A protein surface that combines exposed strand backbone, hydrophobic side chains and charged loops poses a mixed chemical problem: a binder must replace the hydrogen bonds of displaced water while fitting both nonpolar and charged groups. The site considered here, on a VOC family protein from Actinomycetota, was of this kind, and its partner was an 83-residue minibinder. Every structure and every effect on binding came from computation rather than experiment.

Target sequence: MPGPRPQYREGYYGGFLLDPDGNSVEAVHYDAARRPGSIDHLWIRVADVVESKRFYETVAPHAGFRLNADTPDRAQFVGEAGSFSLVSGQPTEEAHLAFPASENGAVEAFHCALISAGYRDNGAPGERPVYHEGYYGAFVLDPDGNNVELVNHNRGS

Starting binder sequence: MSSSRRTVTVTLRYPDGSESVVSKRNASRADVEYDPDAGSVEVTFFNAGGEPDLDVSFDVRDNPPVEVETTAGDRKTIRRLSR

This is the structural model for those sequences.
């Protein structure tokens, strides 16, 4: 479940965020009650489902998702705010997938876990004020080179 | 070498003026399929080579959208949705 996000009442993005460079998937989400436009599901095409499943299984506990179902050519991960599937095909290119985190320590744990598993670093945990004050994120590349981020917005509560 | 940098943005507009926005860099177009019976909108982004790249679905059961805007570079298309 996403936490309270009062400073993003208009135009807020649930579950996935827009990178200012336009490399992201986003949706508008109003948190006072169920609102239209929540992303229900995301399909990411991958060259190798087995390899990508390992990557996203490593991400999943940090991002609030779990593997729900898999076959040789797809894997589905589910969470409280939405779900996503890896499907065999010509890989998705230049995507940016951002998962919310509730504290900076979770962002750091995510990055440490992925780097320790041997995945490619794309940005160490740290503040990114160019996006907004309080933005604390870390970035890794998935097996197809898409950018995967955990971010704590540090929005007031 | 300008063919690989286009951003395609799809905006769903609702009766109350709120919006859902999804965008994808390095895309040539997006197809938007609205199924009012299922209460869903499915967006398929195509990469610069014209192949399917990324698929996103939106749950719109409780507030069906009335308009879809698609932008690709400086081109804009607006499509009104029927119930």
């Amino acid at each position: 479940m996403p936490g309270p996000r009062p400073q993003y009442r208009e135009g807020y993005y649930g579950g996935f965020l827009l990178d200012p460079d336009g490399n992201s998937v986003e949706a508008v989400h109003y948190d006072a009650a169920r609102r239209p436009g929540s992303i229900d599901h995301l399909w990411i095409r991958v060259a190798d489902v087995v390899e990508s499943k390992r990557f996203y299984e490593t991400v999943a506990p940090h991002a609030g998702f779990r593997l729900n179902a898999d076959t040789p050519d797809r894997a589905q991960f589910v969470g409280e705010a939405g779900s996503f599937s890896l499907v065999s095909g010509q890989p998705t290119e230049e995507a940016h997938l951002a998962f919310p985190a509730s504290e900076n320590g979770a962002v750091e744990a995510f990055h440490c876990a992925l780097i320790s598993a041997g995945y490619r670093d794309n940005g160490a945990p740290g503040e990114r004020p160019v996006y907004h004050e309080g933005y604390y994120g870390a970035f890794v590349l998935d097996p197809d080179g898409n950018n995967v981020e955990l971010v704590n917005h540090n929005r007031g509560s | 070498m300008s063919s690989s940098r286009r951003t395609v943005t799809v905006t769903l507009r609702y009766p109350d003026g709120s919006e859902s926005v999804v965008s994808k860099r390095n895309a040539s177009r997006a197809d938007v399929e609205y199924d009012p019976d299922a209460g869903s909108v499915e967006v398929t982004f195509f990469n610069a080579g014209g192949e399917p790249d990324l698929d996103v679905s939106f749950d719109v059961r409780d507030n069906p959208p009335v308009e879809v805007e698609t932008t690709a570079g400086d081109r804009k298309t607006i499509r009104r949705l029927s119930r």

Each variant was made from the working design, meaning the best binder up to that point. Mutated residues always belong to the binder.

## Variant 1: Leu54

The first mutation put asparagine in place of Leu54, which lay on the binder's fifth strand against target Val25, Leu42, Ile44 and Thr92. With it, the binder was predicted to fall far short of the starting design. No reliable bound arrangement emerged, but a polar amide presumably suited this largely hydrophobic patch poorly.

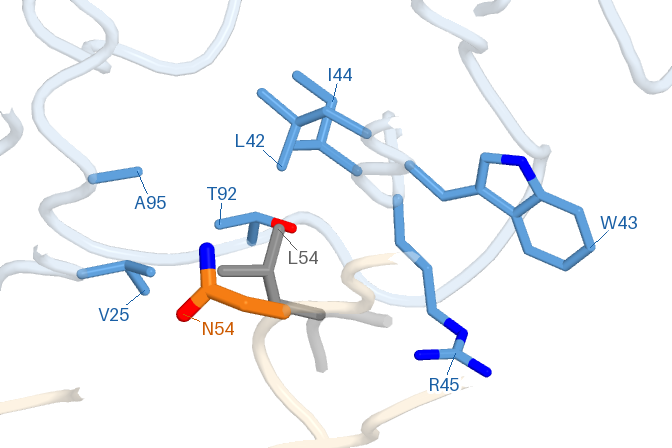
Asparagine (orange) in place of Leu54 (gray), with target residues including Val25, Leu42 and Ile44 in blue. Throughout, dashed lines are the polar contacts of just the one model drawn; some don't hold up in repeat predictions, and the text doesn't count them.

## Variant 2: Lys24

Aspartate was tried in place of Lys24, a second-strand residue that hydrogen-bonded to the target's Glu93 backbone and touched its Ala95. Predicted affinity was sharply lowered. The complex could not be modelled with confidence, although repulsion from target Glu93 and Glu94 was a plausible cause.

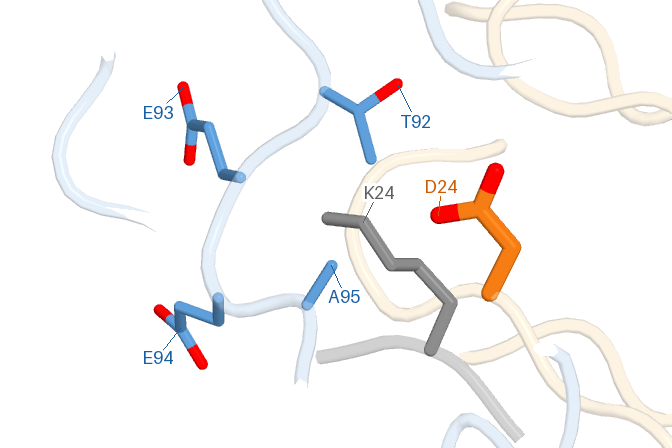
Aspartate in place of Lys24, with target Glu93, Glu94 and Ala95.

## Variant 3: Lys24

Phenylalanine in place of Lys24 altered the same contact with target Glu93 and Ala95. Computed binding fell. The ring rested on target Asn23, the hydrogen bond disappeared, and binder Leu54 lost target Ile44. Both replacements suggested that this position benefited from a long, positively charged hydrogen-bond donor.

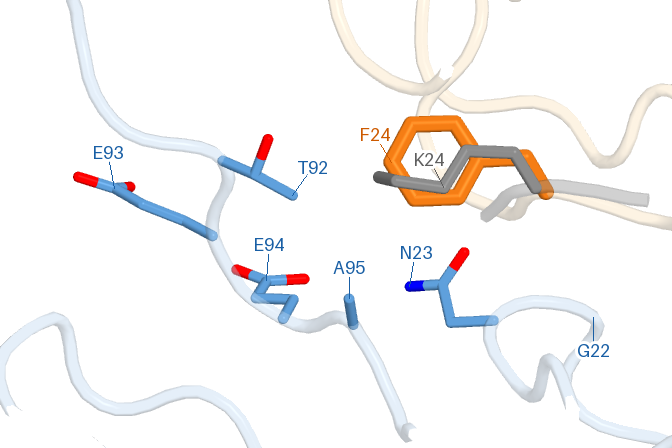
Phenylalanine in place of Lys24, with target Asn23 and Glu93.

## Variant 4: Asp59

Asparagine was put in place of Asp59, a fifth-strand residue that formed a salt bridge with the target's Arg34, paired with its Ser38 backbone and touched its Asp40. In a word, predicted binding was better, and this became the working design. Asn59 gave up the salt bridge, kept the other contacts and added a backbone hydrogen bond to target Gly37. Removing a negative charge beside target Asp40 may have outweighed the loss.

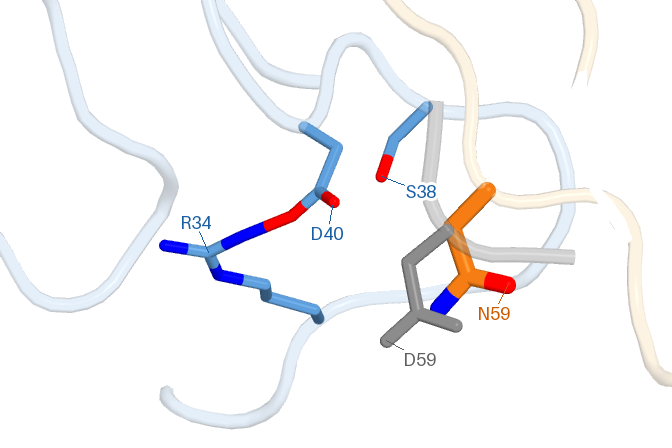
Asparagine in place of Asp59, with target Arg34, Ser38 and Asp40.

## Variant 5: Phe58

This variant carried tyrosine in place of Phe58, which leaned from the fifth strand onto target Ile39. Modelled recognition of the target was poorer. Tyrosine reached target Ser38 as well, but the binder shifted and its Leu54 lost target Ile44, which may have mattered more than the hydroxyl itself.

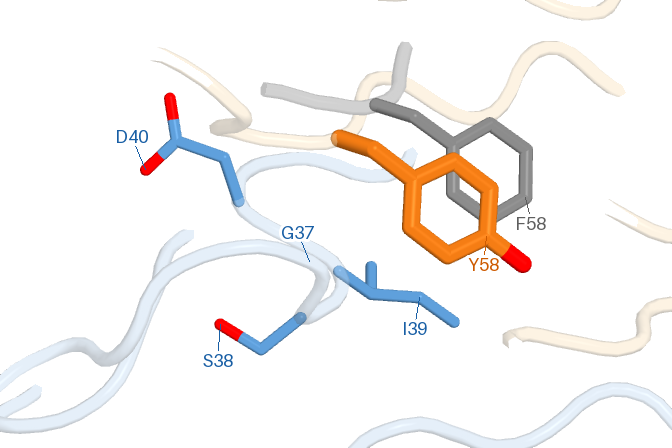
Tyrosine in place of Phe58, with target Ser38 and Ile39.

## Variant 6: Asp53

Histidine was introduced in place of Asp53, which bonded through its backbone to target Arg45 and Thr92 and also to the target's Glu93 backbone. The mutation was predicted to reduce affinity. Histidine kept the Thr92 and Glu93 contacts but not the Arg45 bond, and binder Leu54 again left target Ile44. The bulkier ring possibly displaced this end of the fifth strand.

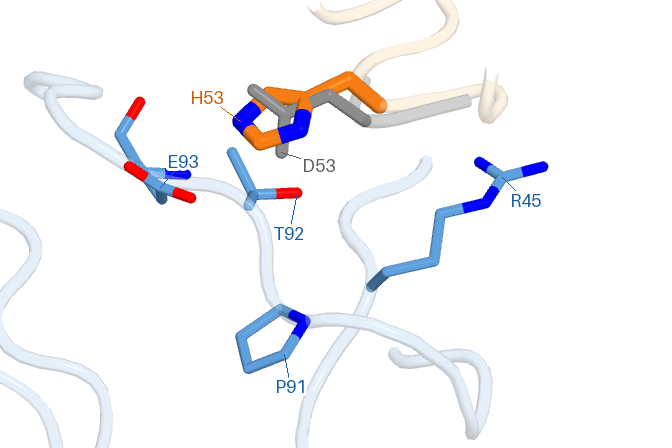
Histidine in place of Asp53, with target Arg45, Thr92 and Glu93.

## Variant 7: Pro52

Tryptophan was tried in place of Pro52, a loop residue just before the fifth strand that only grazed target Arg45. In the model, this binder appeared to outbind the working design, which it replaced. The indole lay against target Trp43, Ile44, Arg45 and Val87, and its backbone bonded to Arg45. In the shifted complex, binder Glu51 also formed a salt bridge with that arginine. Burial of this broad surface probably drove the gain.

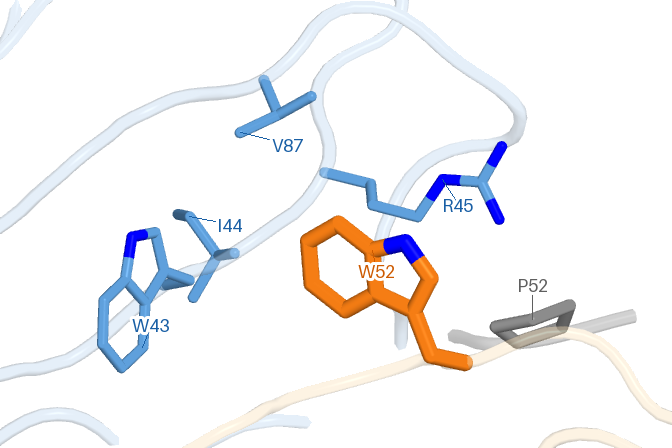
Tryptophan in place of Pro52, with target Trp43, Ile44, Arg45 and Val87.

## Variant 8: Leu54 and Asn59

Alanine in place of Leu54 was combined with aspartate in place of Asn59. The leucine had covered target Val25, Leu42, Ile44 and Thr92, while the asparagine met target Ser38 and Asp40. Computed affinity was lowered. Ala54 merely brushed target Trp43, and Asp59 brought a like charge near target Asp40. Lost packing, repulsion or both could have been responsible.

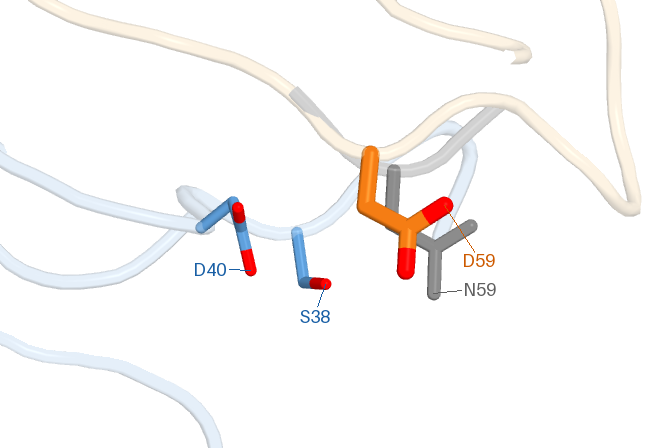
Aspartate in place of Asn59, with target Ser38 and Asp40.

## Variant 9: Arg5

Valine was put in place of Arg5, a loop residue salt-bridged to target Glu94. Predicted binding stayed about level, and the working design was unchanged. The binder shifted and valine found no lasting partner, suggesting that the ion pair had contributed little.

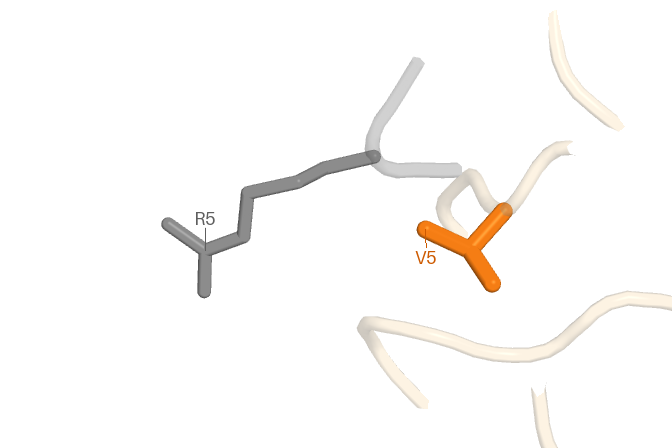
Valine in place of Arg5, with the old binder laid onto the new pose and no target residue near enough to draw.

## Variant 10: Val60

Threonine in place of Val60 altered a loop residue that scarcely reached target Gly37. The predicted effect was best described as neutral, and valine stayed. Although the binder moved, the similarly shaped threonine made the same marginal contact, so its hydroxyl probably had little to gain or lose.

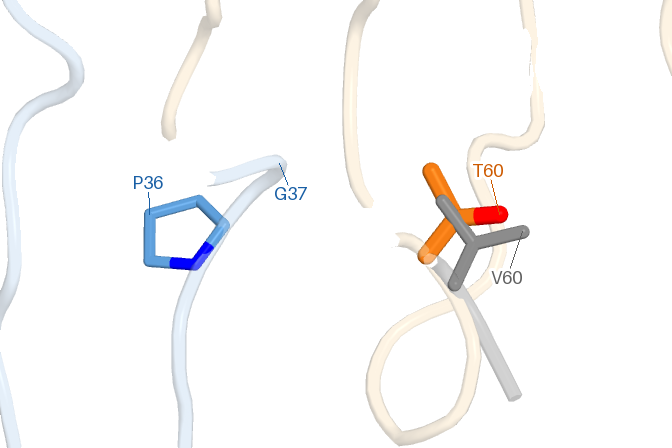
Threonine in place of Val60, with target Pro36 and Gly37.

## Variant 11: Ser23 and Ser57

Proline in place of Ser23 accompanied glycine in place of Ser57. Ser23 had paired with the backbone of target Ser24, while Ser57 paired with target Asp40 and His41 and rested against the latter. Modelled recognition was better, and both mutations were carried forward.

Pro23 exchanged its backbone bond for contact with target Leu18, whereas Gly57 preserved the strand pairing. The binder repositioned, its Glu42 bonding to target His41 and its Tyr14 regaining target Gly37, though its Leu54 left target Val25. New nonpolar contact or extra room near His41 may have helped, but neither mutation was tested alone.

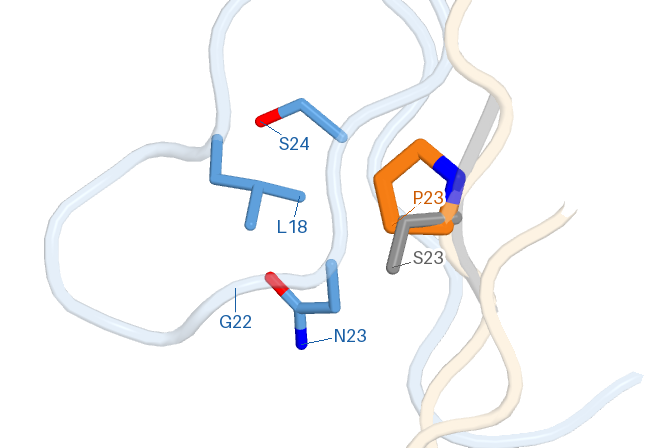
Proline in place of Ser23, with target Leu18 and Ser24.

## Variant 12: Asn26 and Asp55

Arginine was introduced in place of Asn26, a loop residue contacting target Glu93 and Glu94, and glutamine in place of Asp55, which paired with and lay against target Trp43. Together they were predicted to roughly preserve affinity, and neither was kept. Arg26 formed salt bridges with both glutamates, while Gln55 retained only backbone pairing. The effects may have cancelled, or each may have been small.

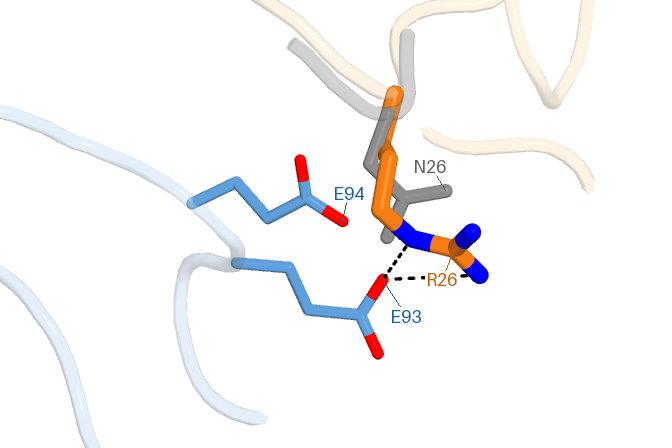
Arginine in place of Asn26, with target Glu93 and Glu94.

## Variant 13: Phe58

Tyrosine in place of Phe58, still a neighbour of target Ile39, recurred in the newer background. The binder appeared to match the working design in predicted binding, and phenylalanine stayed. Tyrosine held Ile39, although binder Pro23 lost target Leu18. This time binder Leu54 kept its contacts, so the earlier penalty probably depended on context.

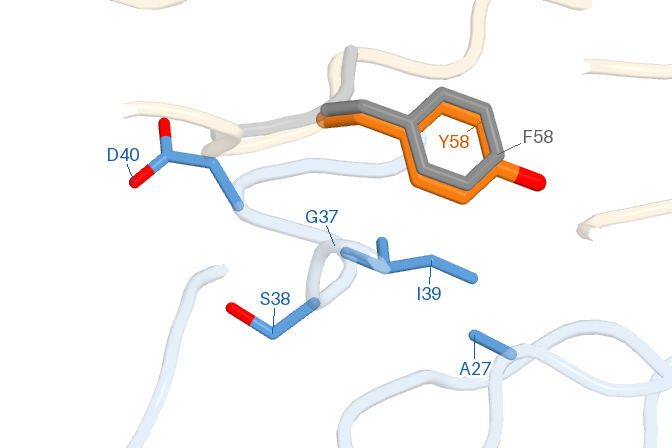
Tyrosine in place of Phe58, with target Gly37, Ser38 and Ile39.

## Variant 14: Trp52

Proline was restored in place of Trp52, which had covered target Trp43, Ile44, Arg45 and Val87. Predicted affinity was greatly lowered. Proline hardly reached Arg45, and that target residue traded its salt bridge with binder Glu51 for one with binder Asp55. Rearranged polar contacts apparently could not replace the indole's packing.

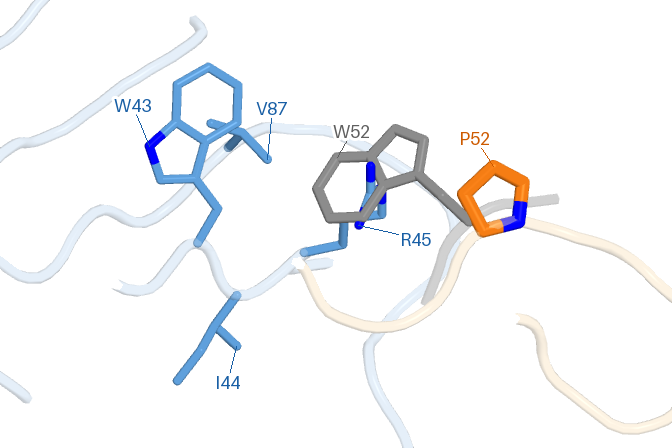
Proline in place of Trp52, with target Trp43, Ile44, Arg45 and Val87.

## Variant 15: Asp62

Glutamate was tried in place of Asp62, a loop residue with no persistent target contact. Computed binding stayed about level, and the mutation was not adopted. Glutamate likewise found no partner, consistent with a conservative change outside the interface, and binder Pro23 lost target Leu18 without evident cost.

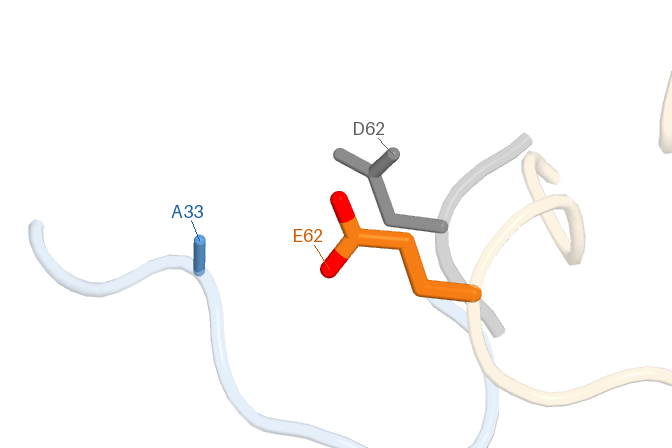
Glutamate in place of Asp62, with target Ala33.

## Variant 16: Ser4 and Phe58

Methionine in place of Ser4, a loop residue without a stable target partner, came with valine in place of Phe58, which touched target Ile39. The prediction, put simply, was worse. Met4 remained unengaged, while Val58 met target Gly37 instead of Ile39, and binder Tyr14 lost that glycine. Loss of aromatic packing was a plausible cause, though the mutations were not separated.

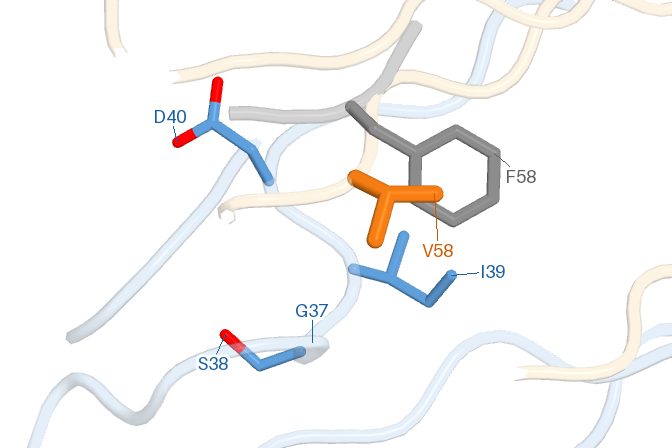
Valine in place of Phe58, with target Gly37 and Ile39.

## Variant 17: Trp52 and Asn63

Glutamate in place of Trp52 was paired with aspartate in place of Asn63. Tryptophan had covered the patch around target Trp43, while the loop asparagine bonded to the target's Arg35 backbone and touched its Pro36. Modelled recognition was far poorer. Glu52 and Asp63 formed salt bridges with target Arg45 and Arg9, respectively, but the indole's packing and the Arg35 bond vanished. Given variant 14, losing tryptophan probably explained much of the decline.

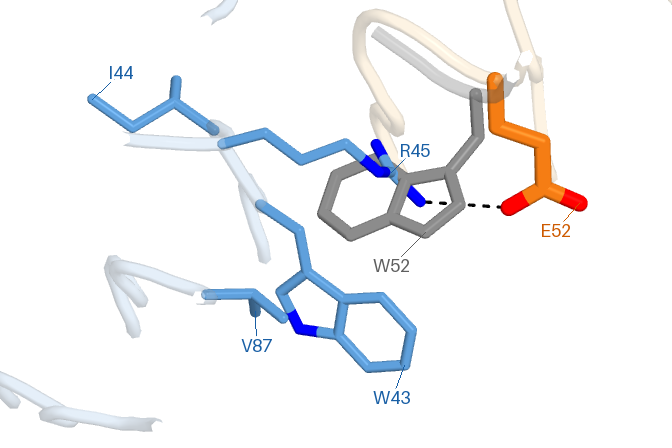
Glutamate in place of Trp52, with target Trp43, Arg45 and Val87.

## Variant 18: Pro23 and Asn59

Alanine was put in place of Pro23, which touched target Leu18, and aspartate in place of Asn59, which paired with target Ser38. The combination was predicted to leave affinity about the same and was not retained. Ala23 lost the contact, while Asp59 kept the backbone pairing. Position 59 no longer pressed on target Asp40, perhaps explaining why a charge was now tolerated.

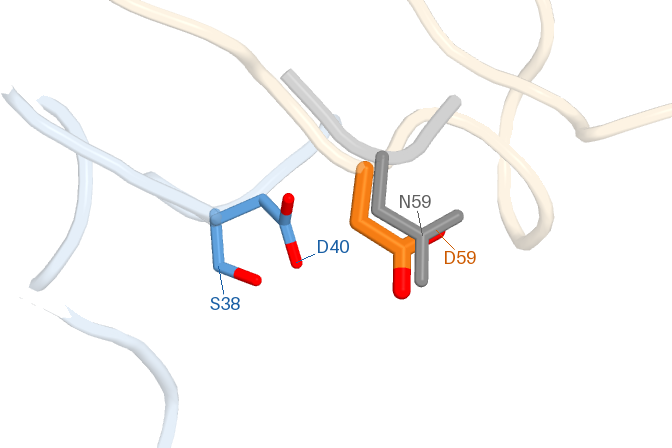
Aspartate in place of Asn59, with target Ser38 and Asp40.

## Variant 19: Asn26 and Asn59

Alanine in place of Asn26, which contacted target Glu93 and Glu94, accompanied leucine in place of Asn59, the backbone partner of target Ser38. In the model, this binder appeared to match the working design, which stood. Ala26 touched both glutamates without the former Glu93 hydrogen bond, and Leu59 kept the pairing while touching target Asp40. Neither amide seemed essential.

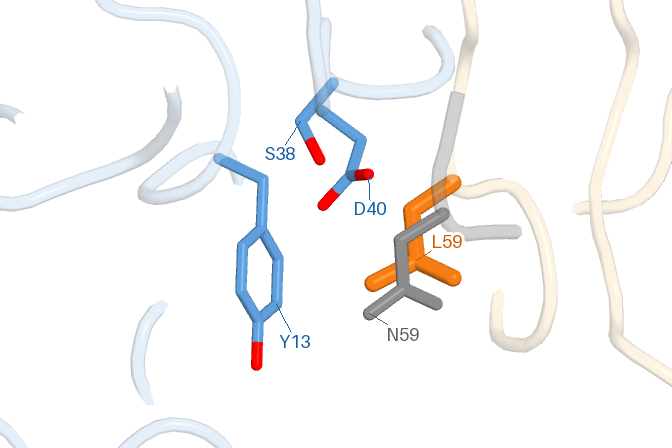
Leucine in place of Asn59, with target Tyr13, Ser38 and Asp40.

## The resulting design

The best design carried proline in place of Ser23, tryptophan in place of Pro52, glycine in place of Ser57 and asparagine in place of Asp59. It was predicted to bind far better than the starting design, with a confidently modelled interface.

Final binder sequence: MSSSRRTVTVTLRYPDGSESVVPKRNASRADVEYDPDAGSVEVTFFNAGGEWDLDVGFNVRDNPPVEVETTAGDRKTIRRLSR

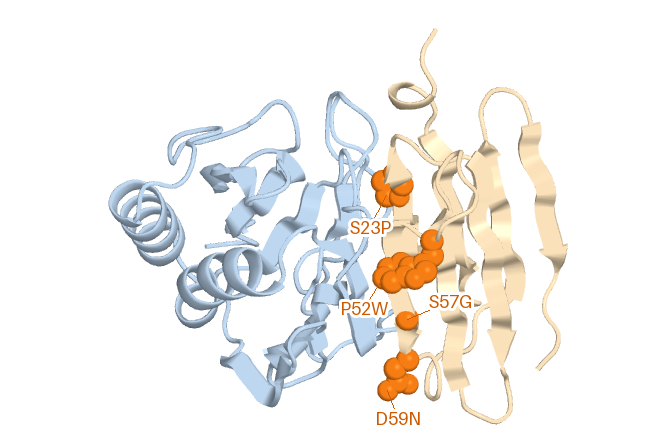
The final complex, with the target pale blue, the binder pale orange and side chains that differ from the start as orange spheres.

The predictions favored a binder strand that paired through positions 55, 57 and 59 with the target backbone between Ser38 and Trp43, supported by large nonpolar side chains. These were Trp52 over target Trp43, Ile44, Arg45 and Val87, Leu54 against target Leu42 and Ile44, and an aromatic ring at 58, most dependably phenylalanine, on target Ile39. They also favored binder Lys24 and Asp53 beside the target's Glu93 loop, Pro23 and Gly57 as a pair, and an uncharged residue at 59 when it lay against target Asp40.

The changes to avoid, by the same predictions, were proline or glutamate at 52, a polar or possibly a small residue at 54, histidine at 53, and aspartate or phenylalanine at 24. Variants that gained or lost peripheral salt bridges with target Glu94 changed little, and new ion pairs did not make up for losing the tryptophan's packing.